Mutations at the interface between a nanobody and a bacterial tetratricopeptide repeat-containing protein

Target, a bacterial tetratricopeptide repeat-containing protein: MLSTEHRQRLLDIANAGCSKGLVVEARAIYEGLLTLDPDMAPANIGLALSHIVLNEFAEGEELLREKVLAADPADQEARAMLGLCLTLAGRCNDAEDILEPLSREGGPRAELATTLLERARQ

Starting nanobody, numbered sequentially along the chain: QVQLVESGGGLVQAGGSLRLSCAASGSVLLIDAMGWYRQAPGKERELVAAIRKVSGSTYYADSVKGRFTISRDNAKNTVYLQMNSLKPEDTAVYYCAAKLAFFPELYWGQGTQVTVSS

Backbone model:
Amino acid sequence: MLSTEHRQRLLDIANAGCSKGLVVEARAIYEGLLTLDPDMAPANIGLALSHIVLNEFAEGEELLREKVLAADPADQEARAMLGLCLTLAGRCNDAEDILEPLSREGGPRAELATTLLERARQ
Amino acid sequence: QVQLVESGGGLVQAGGSLRLSCAASGSVLLIDAMGWYRQAPGKERELVAAIRKVSGSTYYADSVKGRFTISRDNAKNTVYLQMNSLKPEDTAVYYCAAKLAFFPELYWGQGTQVTVSS
């Protein structure tokens, strides 16, 4: 059984790999974490990011909606990521629907939502 | 990926002033915060000042409060560090850093040397 600390370390490695374009390696880690805990929100969000960086927006959206937001509609990380996904997909009205409520909630993800909303409205 | 380019370093007499600039390019939409770290010879890199992109909230290390001011120009994706009343202890390589949403690591510039002579 992996400890909470080990799970977080693997998640950090996968997120860093994703940021460097090492998508195959990052997904292997996310999927390994999801084998242990299929409902682990940070791993599902990371897996969605791995699709978004490859312009696979439909796959990213499905993961966020079906695996994270269905269980926790208030999850700010997932809502911000979905807003990013929709903005990059050119679905600006849909992005605005997600981002506007988030932008009013305070915190770092509300701040990000503000930035993304300004981009989507342009 | 984000690229950070620092400028404005140099040699200055104690009591003098310098202004550092850091321009960000690439995936700038995701930047949550930008800031400055410094590393003096034989010491670990330390956070000097930071500013959040949207709220504009700032942080300053105790050693620089009242002397340094961080500011931003979001249209240019640039942050500035105004350094006044410089002391020899401020001598270091100053690194620009950015924190991006969703990614755990900081992104770093290549650094700019600041040397404060007595």
């Amino acid at each position: 059984m992996l400890s909470t600390e080990h799970r977080q370390r693997l998640l950090d490695i996968a997120n860093a790999g994703c940021s460097k374009g090492l998508v195959v390696e990052a997904r292997a880690i996310y999927e390994g974490l999801l084998t242990l805990d299929p409902d682990m929100a940070p791993a599902n969000i990371g897996l969605a990011l791995s699709h978004i960086v490859l312009n696979e927006f439909a796959e990213g959206e499905e993961l966020l909606r079906e695996k994270v937001l269905a269980a926790d509609p208030a999850d700010q990380e997932a809502r911000a990521m979905l807003g990013l996904c929709l903005t990059l997909a050119g679905r600006c009205n849909d992005a605005e629907d997600i981002l506007e409520p988030l932008s009013r909630e305070g915190g770092p993800r509300a701040e990000l939502a503000t930035t993304l909303l300004e981009r989507a409205r342009q | 990926q984000v690229q950070l380019v620092e400028s404005g370093g140099g040699l200055v007499q104690a009591g003098g002033s310098l202004r550092l600039s850091c321009a960000a390019s690439g995936s700038v939409l995701l930047i949550d915060a930008m800031g400055w770290y410094r590393q003096a010879p034989g010491k670990e890199r330390e956070l000097v000042a930071a500013i959040r992109k949207v709220s504009g909230s700032t942080y300053y290390a105790d050693s620089v409060k009242g002397r340094f001011t961080i500011s931003r120009d979001n249209a240019k994706n640039t942050v500035y560090l105004q350094m006044n009343s410089l002391k020899p202890e401020d001598t270091a390589v100053y690194y620009c850093a950015a924190k991006l949403a969703f990614f755990p690591e900081l992104y770093w510039g290549q650094g700019t040397q600041v040397t404060v002579s007595s």

All structures described here were predicted, and every outcome was computed from them rather than measured.

The first mutant carried L29N in the nanobody's CDR1, where leucine had rested against R119 of the target. The modelled interface deteriorated, and the starting design remained the working design. No reliable pose emerged, but a short polar amide probably made a poor partner for the aliphatic stem of arginine.

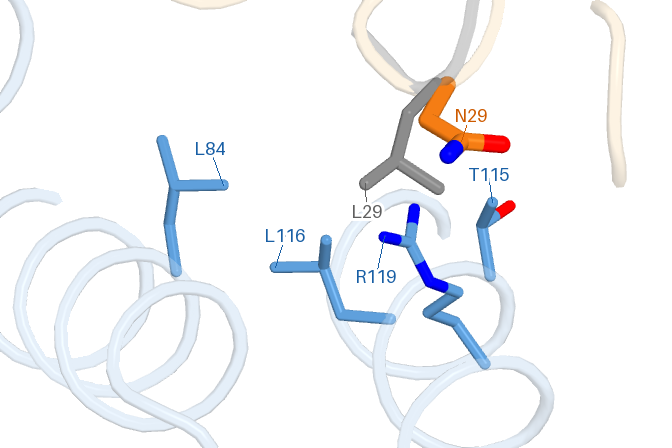
L29N laid onto the earlier pose near L84, T115, L116 and R119, with the old side chain gray, the new one orange and target residues blue. Throughout, dashed lines are the polar contacts of just the one model drawn; the description keeps to bonds found in a majority of the models.

In CDR3, E105L replaced a glutamate that lay against the target's A16 and hydrogen-bonded to S19. It was predicted to weaken binding and was dropped. The pose was uncertain, though the loss of a polar, acidic group was a plausible cause.

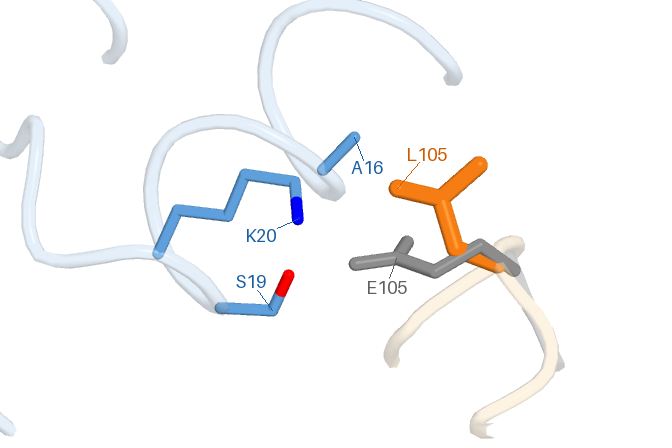
E105L beside the target's A16, S19 and K20.

F102K altered the CDR3 phenylalanine that sat among target residues E77, A80, M81, L84 and L112. The modelled interface deteriorated, and the mutation was discarded. The complex could not be modelled with confidence; placing a charge in this largely nonpolar site was presumably costly.

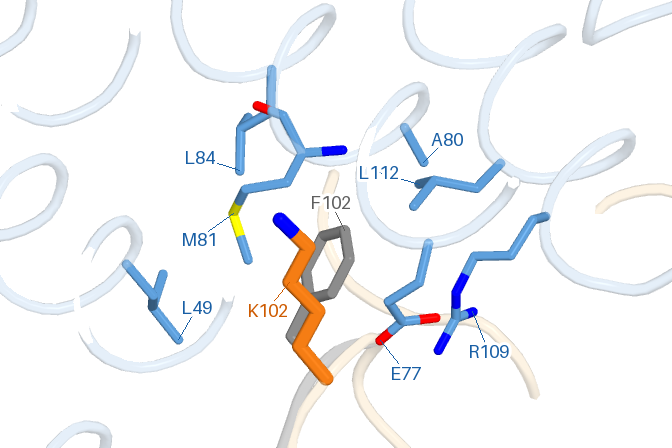
F102K laid onto the earlier pose among target residues including E77, M81, L84 and L112.

The next mutant combined D32P in CDR1 with R52K in CDR2. D32 had grazed the target's R109, while R52 formed a salt bridge with E111. Together the mutations were predicted to weaken binding, and neither was kept. With no dependable pose, the effect of constraining the loop could not be separated from that of exchanging the basic group.

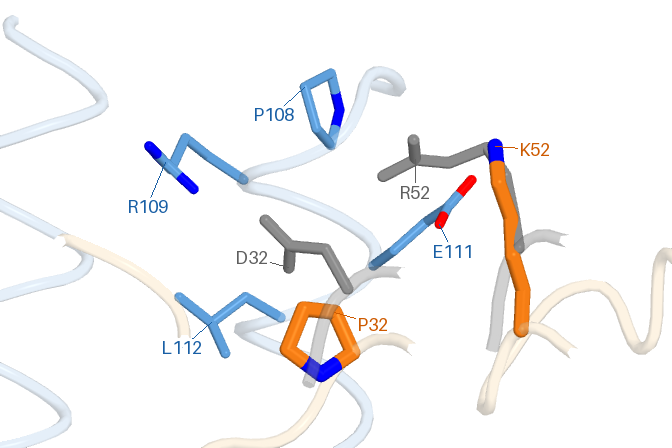
R52K and D32P near the target's P108, R109, E111 and L112.

F102W returned to the phenylalanine lodged against the target's E77, A80, M81, L84 and L112. The modelled interface improved greatly, and this mutant became the working design. W102 packed against A80, M81, R109 and L112, hydrogen-bonded to E77 and made a backbone hydrogen bond to N15, although the nanobody's E105 lost its bond to S19. The indole seemed to suit the site by offering both a broad nonpolar face and a hydrogen-bond donor.

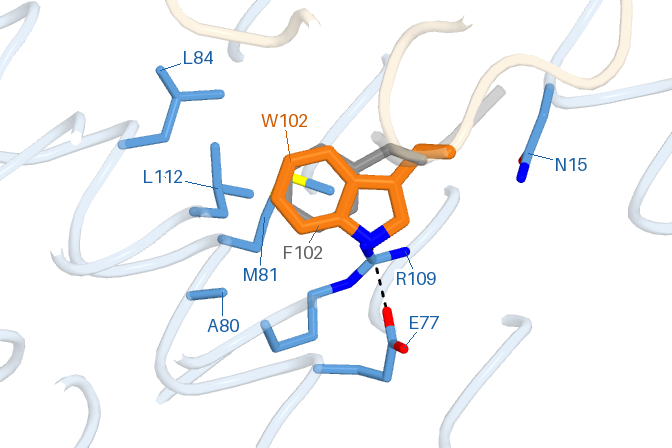
F102W among the target's N15, E77, A80, M81, L84, R109 and L112.

R52F and P104H were then introduced together, replacing the arginine paired with the target's E111 and a CDR3 proline that lay on D12, N15 and A16. Predicted binding weakened sharply, and the pair was rejected. No trustworthy pose was obtained, and either the missing charge or the loss of the compact proline could have been responsible.

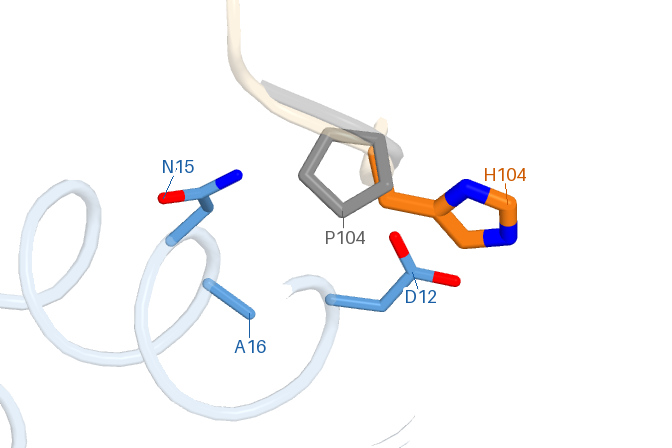
P104H beside the target's D12, N15 and A16.

D32E lengthened an aspartate that, in the working design, now formed a salt bridge with the target's R109. This was predicted to strengthen binding and was carried forward. E32 made the same salt bridge, so the contacts did not explain the gain, although the extra methylene may have allowed a more relaxed geometry.

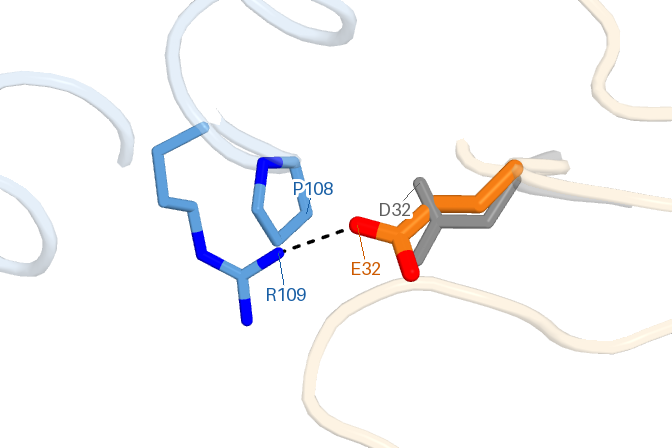
D32E next to the target's P108 and R109.

L30V shortened the CDR1 leucine that touched the target's L84. The modelled interface deteriorated markedly, and leucine was retained. V30 lay against L112, T115 and L116 instead. The nanobody's S27 and L29 gained backbone hydrogen bonds to R119 and its K53 met T115, but L29 lost contact with L116 and W102 with R109. The shorter, β-branched side chain appeared to seat the loop differently, at a cost the new contacts did not repay.

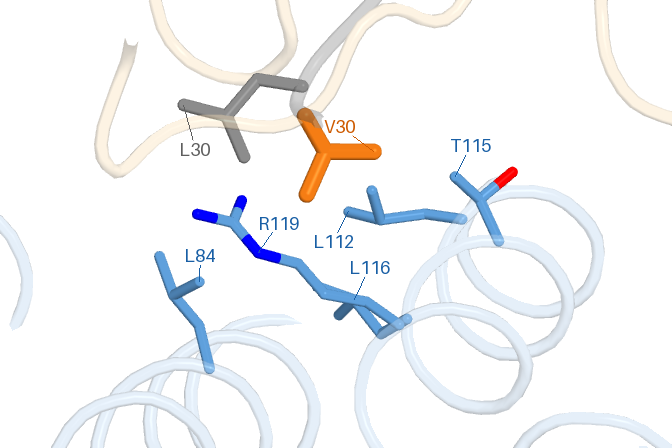
L30V with the target's L84, L112, T115, L116 and R119.

V28T changed a CDR1 valine that had no consistent contact with the target. The modelled interface was essentially unchanged, and the mutation was not adopted. Threonine likewise found no steady partner, which probably explained the indifference.

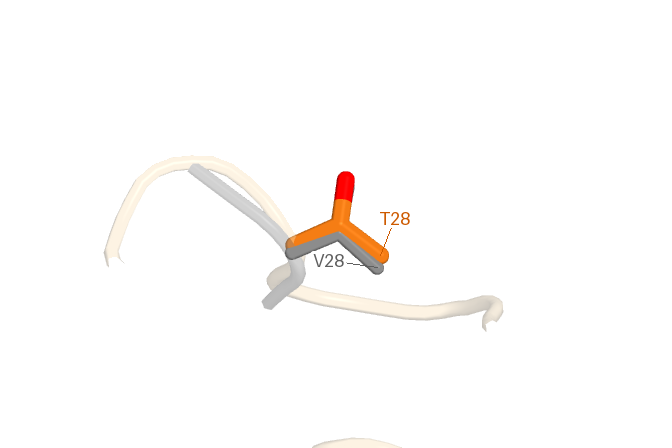
V28T, with no target residue near enough to be drawn.

Another mutant paired I31L, at a CDR1 position without steady target contact, with F103N, which removed a CDR3 ring lying against the target's S19 and L49. The modelled interface improved, and both mutations entered the working design. L31 still made no steady contact, N103 touched only S19, and W102 lost its backbone bond to N15. These contacts did not account for the gain, and neither mutation could be credited alone, but an aromatic ring at 103 was evidently dispensable in this combination.

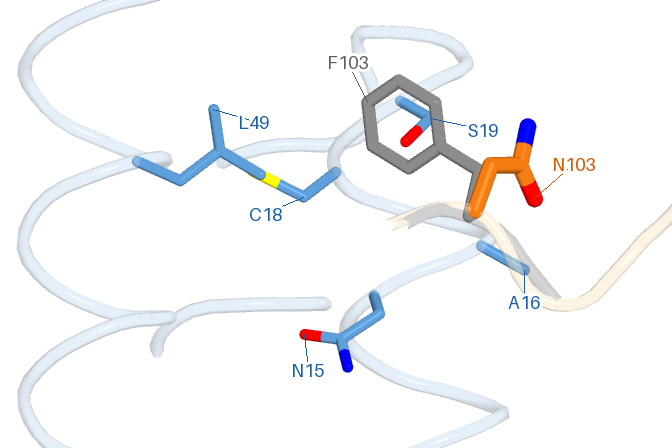
F103N near the target's N15, A16, C18, S19 and L49.

R52I with P104Y replaced the arginine bridging to the target's E111 and the proline resting on D12, N15 and A16. The combination was predicted to weaken binding severely and was set aside. I52 only brushed E111, and Y104 kept just the N15 contact. Both sites had lost interactions, so either may have contributed.

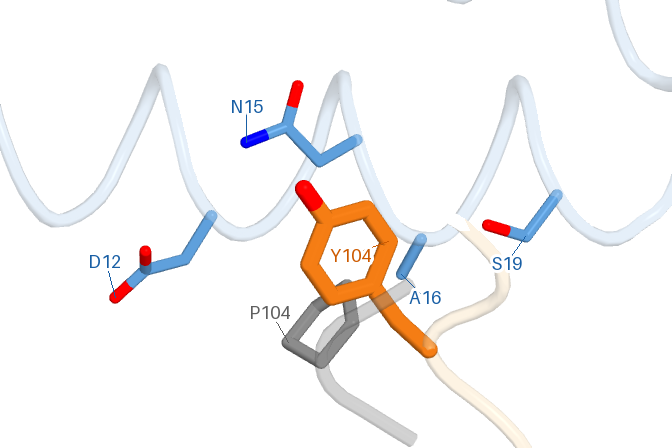
P104Y with the target's D12, N15, A16 and S19.

R52N changed only the arginine that formed the salt bridge with the target's E111. The modelled interface deteriorated substantially, and arginine stayed. N52 still hydrogen-bonded to E111, and the nanobody's A101 gained packing against L112. A short neutral amide thus seemed unable to stand in for a long, positively charged side chain.

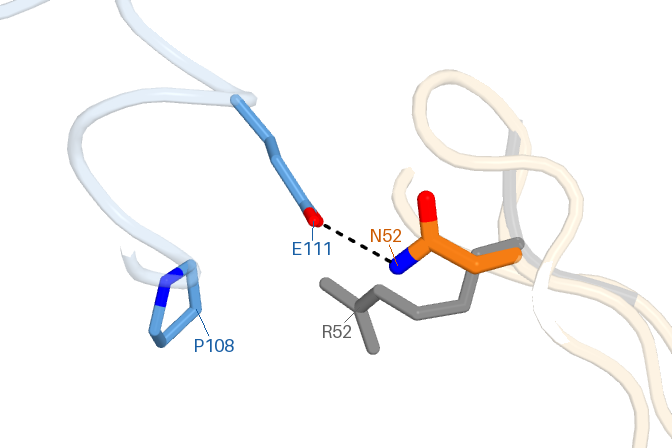
R52N beside the target's P108 and E111.

E105D shortened a glutamate that by this stage touched the target's A16 and formed a salt bridge with K20. Predicted binding stayed about the same, and the working design kept glutamate. D105 gave up the A16 contact but preserved the salt bridge, suggesting that charge mattered more here than length.

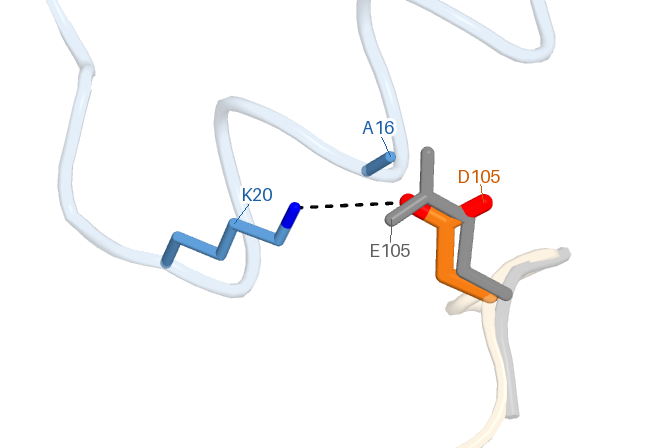
E105D alongside the target's A16 and K20.

Two CDR3 mutations, A101P and P104L, came next. A101 had only skimmed the target's R109 and L112, whereas P104 sat on D12, N15 and A16. The modelled interface deteriorated greatly, and both were discarded. P101 packed against L112, while L104 moved to S19 and L49, making a backbone hydrogen bond to S19. N103 left S19 to bond with the backbone of D12, and W102 regained its bond to N15. In CDR1, L29 traded L116 for T115 and L30 lost L84. Relocating the proline had probably reshaped CDR3 and shifted the whole nanobody.

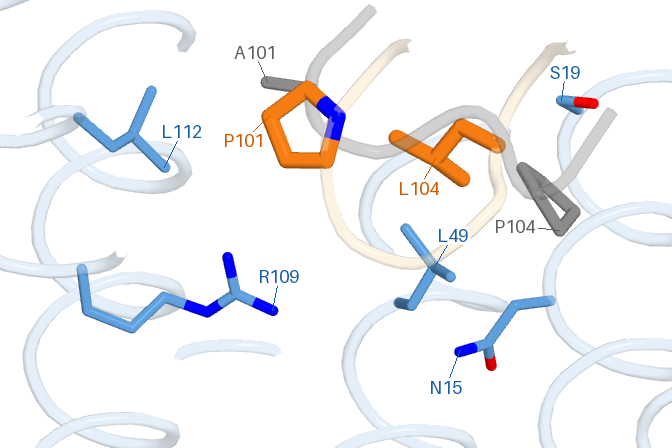
P104L and A101P near the target's N15, S19, L49, R109 and L112, with the old binder laid onto the new pose.

L30I exchanged the leucine on the target's L84 for its isomer. It was predicted to weaken binding and was not kept. I30 still touched L84 and added L112, so lost contact was no explanation. As with valine, branching close to the backbone may have suited the loop poorly.

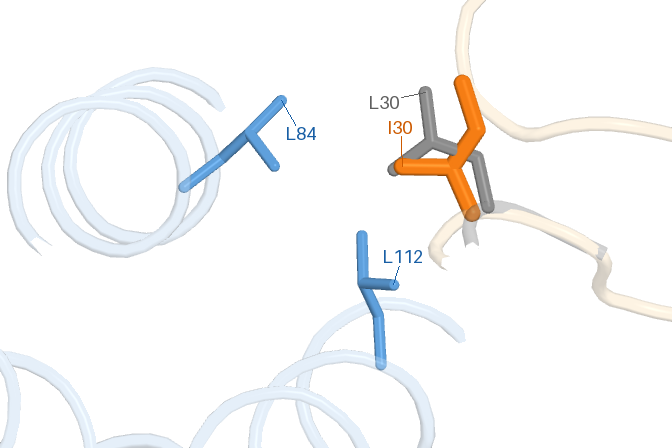
L30I with the target's L84 and L112.

A101W put a large ring in place of the alanine at the edge of the target's R109 and L112. The modelled interface deteriorated, so alanine remained. W101 packed against P108, R109 and L112, and W102 gained packing against E77, but R109 lost both its salt bridge with E32 and its contact with W102. The added bulk apparently displaced more useful interactions.

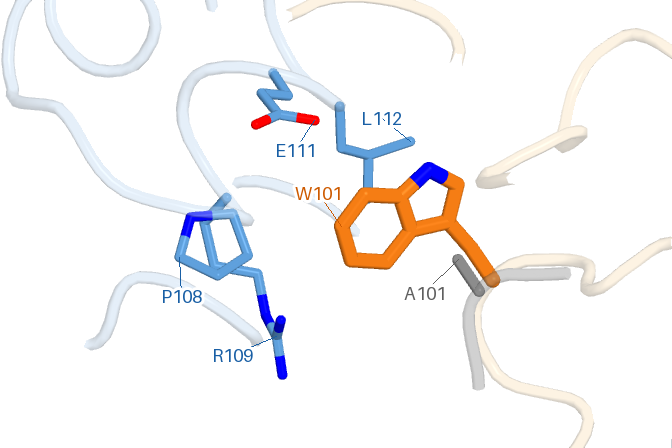
A101W among the target's P108, R109, E111 and L112.

S55T added a methyl group to a CDR2 serine that scarcely reached the target's E111. The modelled interface held roughly level, and the working design was left as it was. T55 and R52 both gained packing against E111, and L30 against L112, but these additions seemed to matter little.

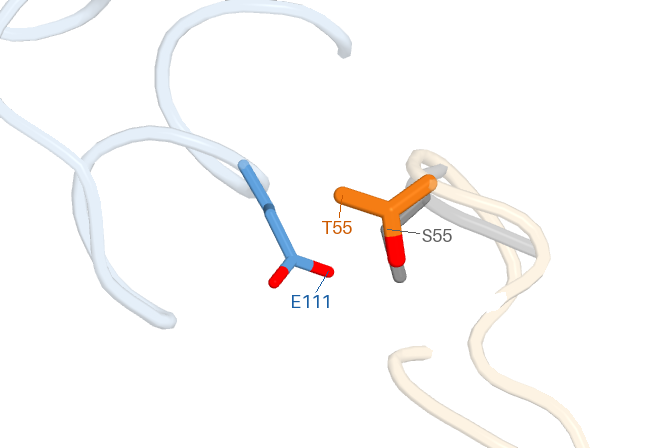
S55T next to the target's E111.

R52E was combined with E105D, altering the residues that formed salt bridges with the target's E111 and K20, respectively. The mutant was predicted to weaken binding drastically and was rejected. D105 kept its bridge to K20, whereas E52 brought a negative charge close to E111. Since E105D alone had been neutral, the charge reversal was the likely cause.

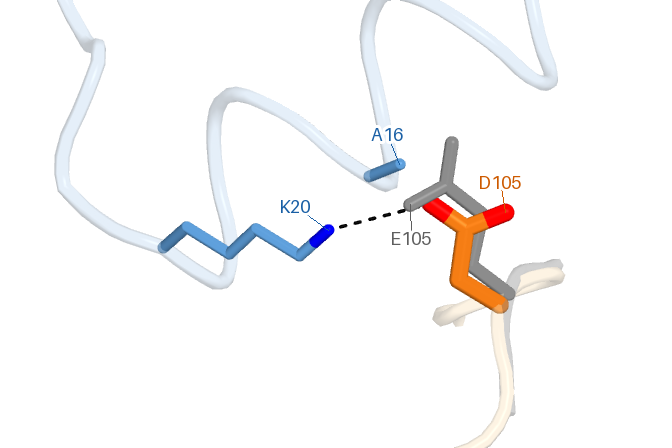
E105D shown with the target's A16 and K20.

The best design overall carried I31L, D32E, F102W and F103N. Its interface was modelled with confidence, and it was predicted to bind far better than the starting nanobody.

Final sequence: QVQLVESGGGLVQAGGSLRLSCAASGSVLLLEAMGWYRQAPGKERELVAAIRKVSGSTYYADSVKGRFTISRDNAKNTVYLQMNSLKPEDTAVYYCAAKLAWNPELYWGQGTQVTVSS

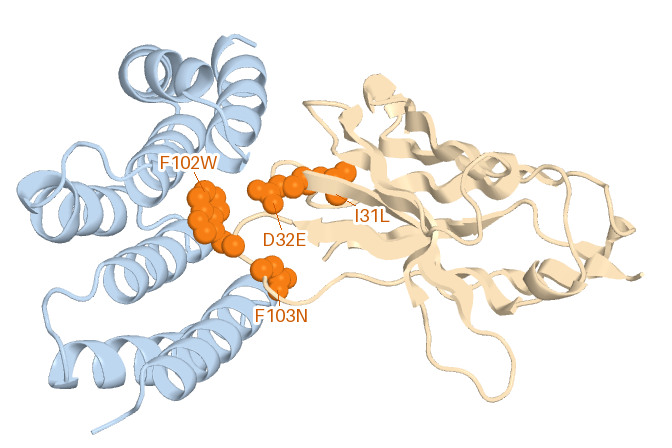
The final complex, with the target pale blue, the nanobody pale orange and side chains that differ from the start as orange spheres.

Against this target, the predictions favored tryptophan at nanobody position 102, covering the helical surface at A80, M81 and L112 and hydrogen-bonding to E77. Around it they favored complementary charges: arginine at 52 for the target's E111, glutamate at 32 for R109, and either acid at 105 for K20. Leucines at 29 and 30 suited the target's L116 and R119, and its L84, respectively. Proline at 104, against D12, N15 and A16, appeared worth keeping, although it was never changed alone, and asparagine at 103 was favored in company with leucine at 31. The predictions argued against lysine at 102, neutral or acidic residues at 52, asparagine at 29, β-branched residues at 30, a bulky ring at 101 and leucine at 105. Extra contacts were of little use when they came at the expense of the existing packing and charge pairs.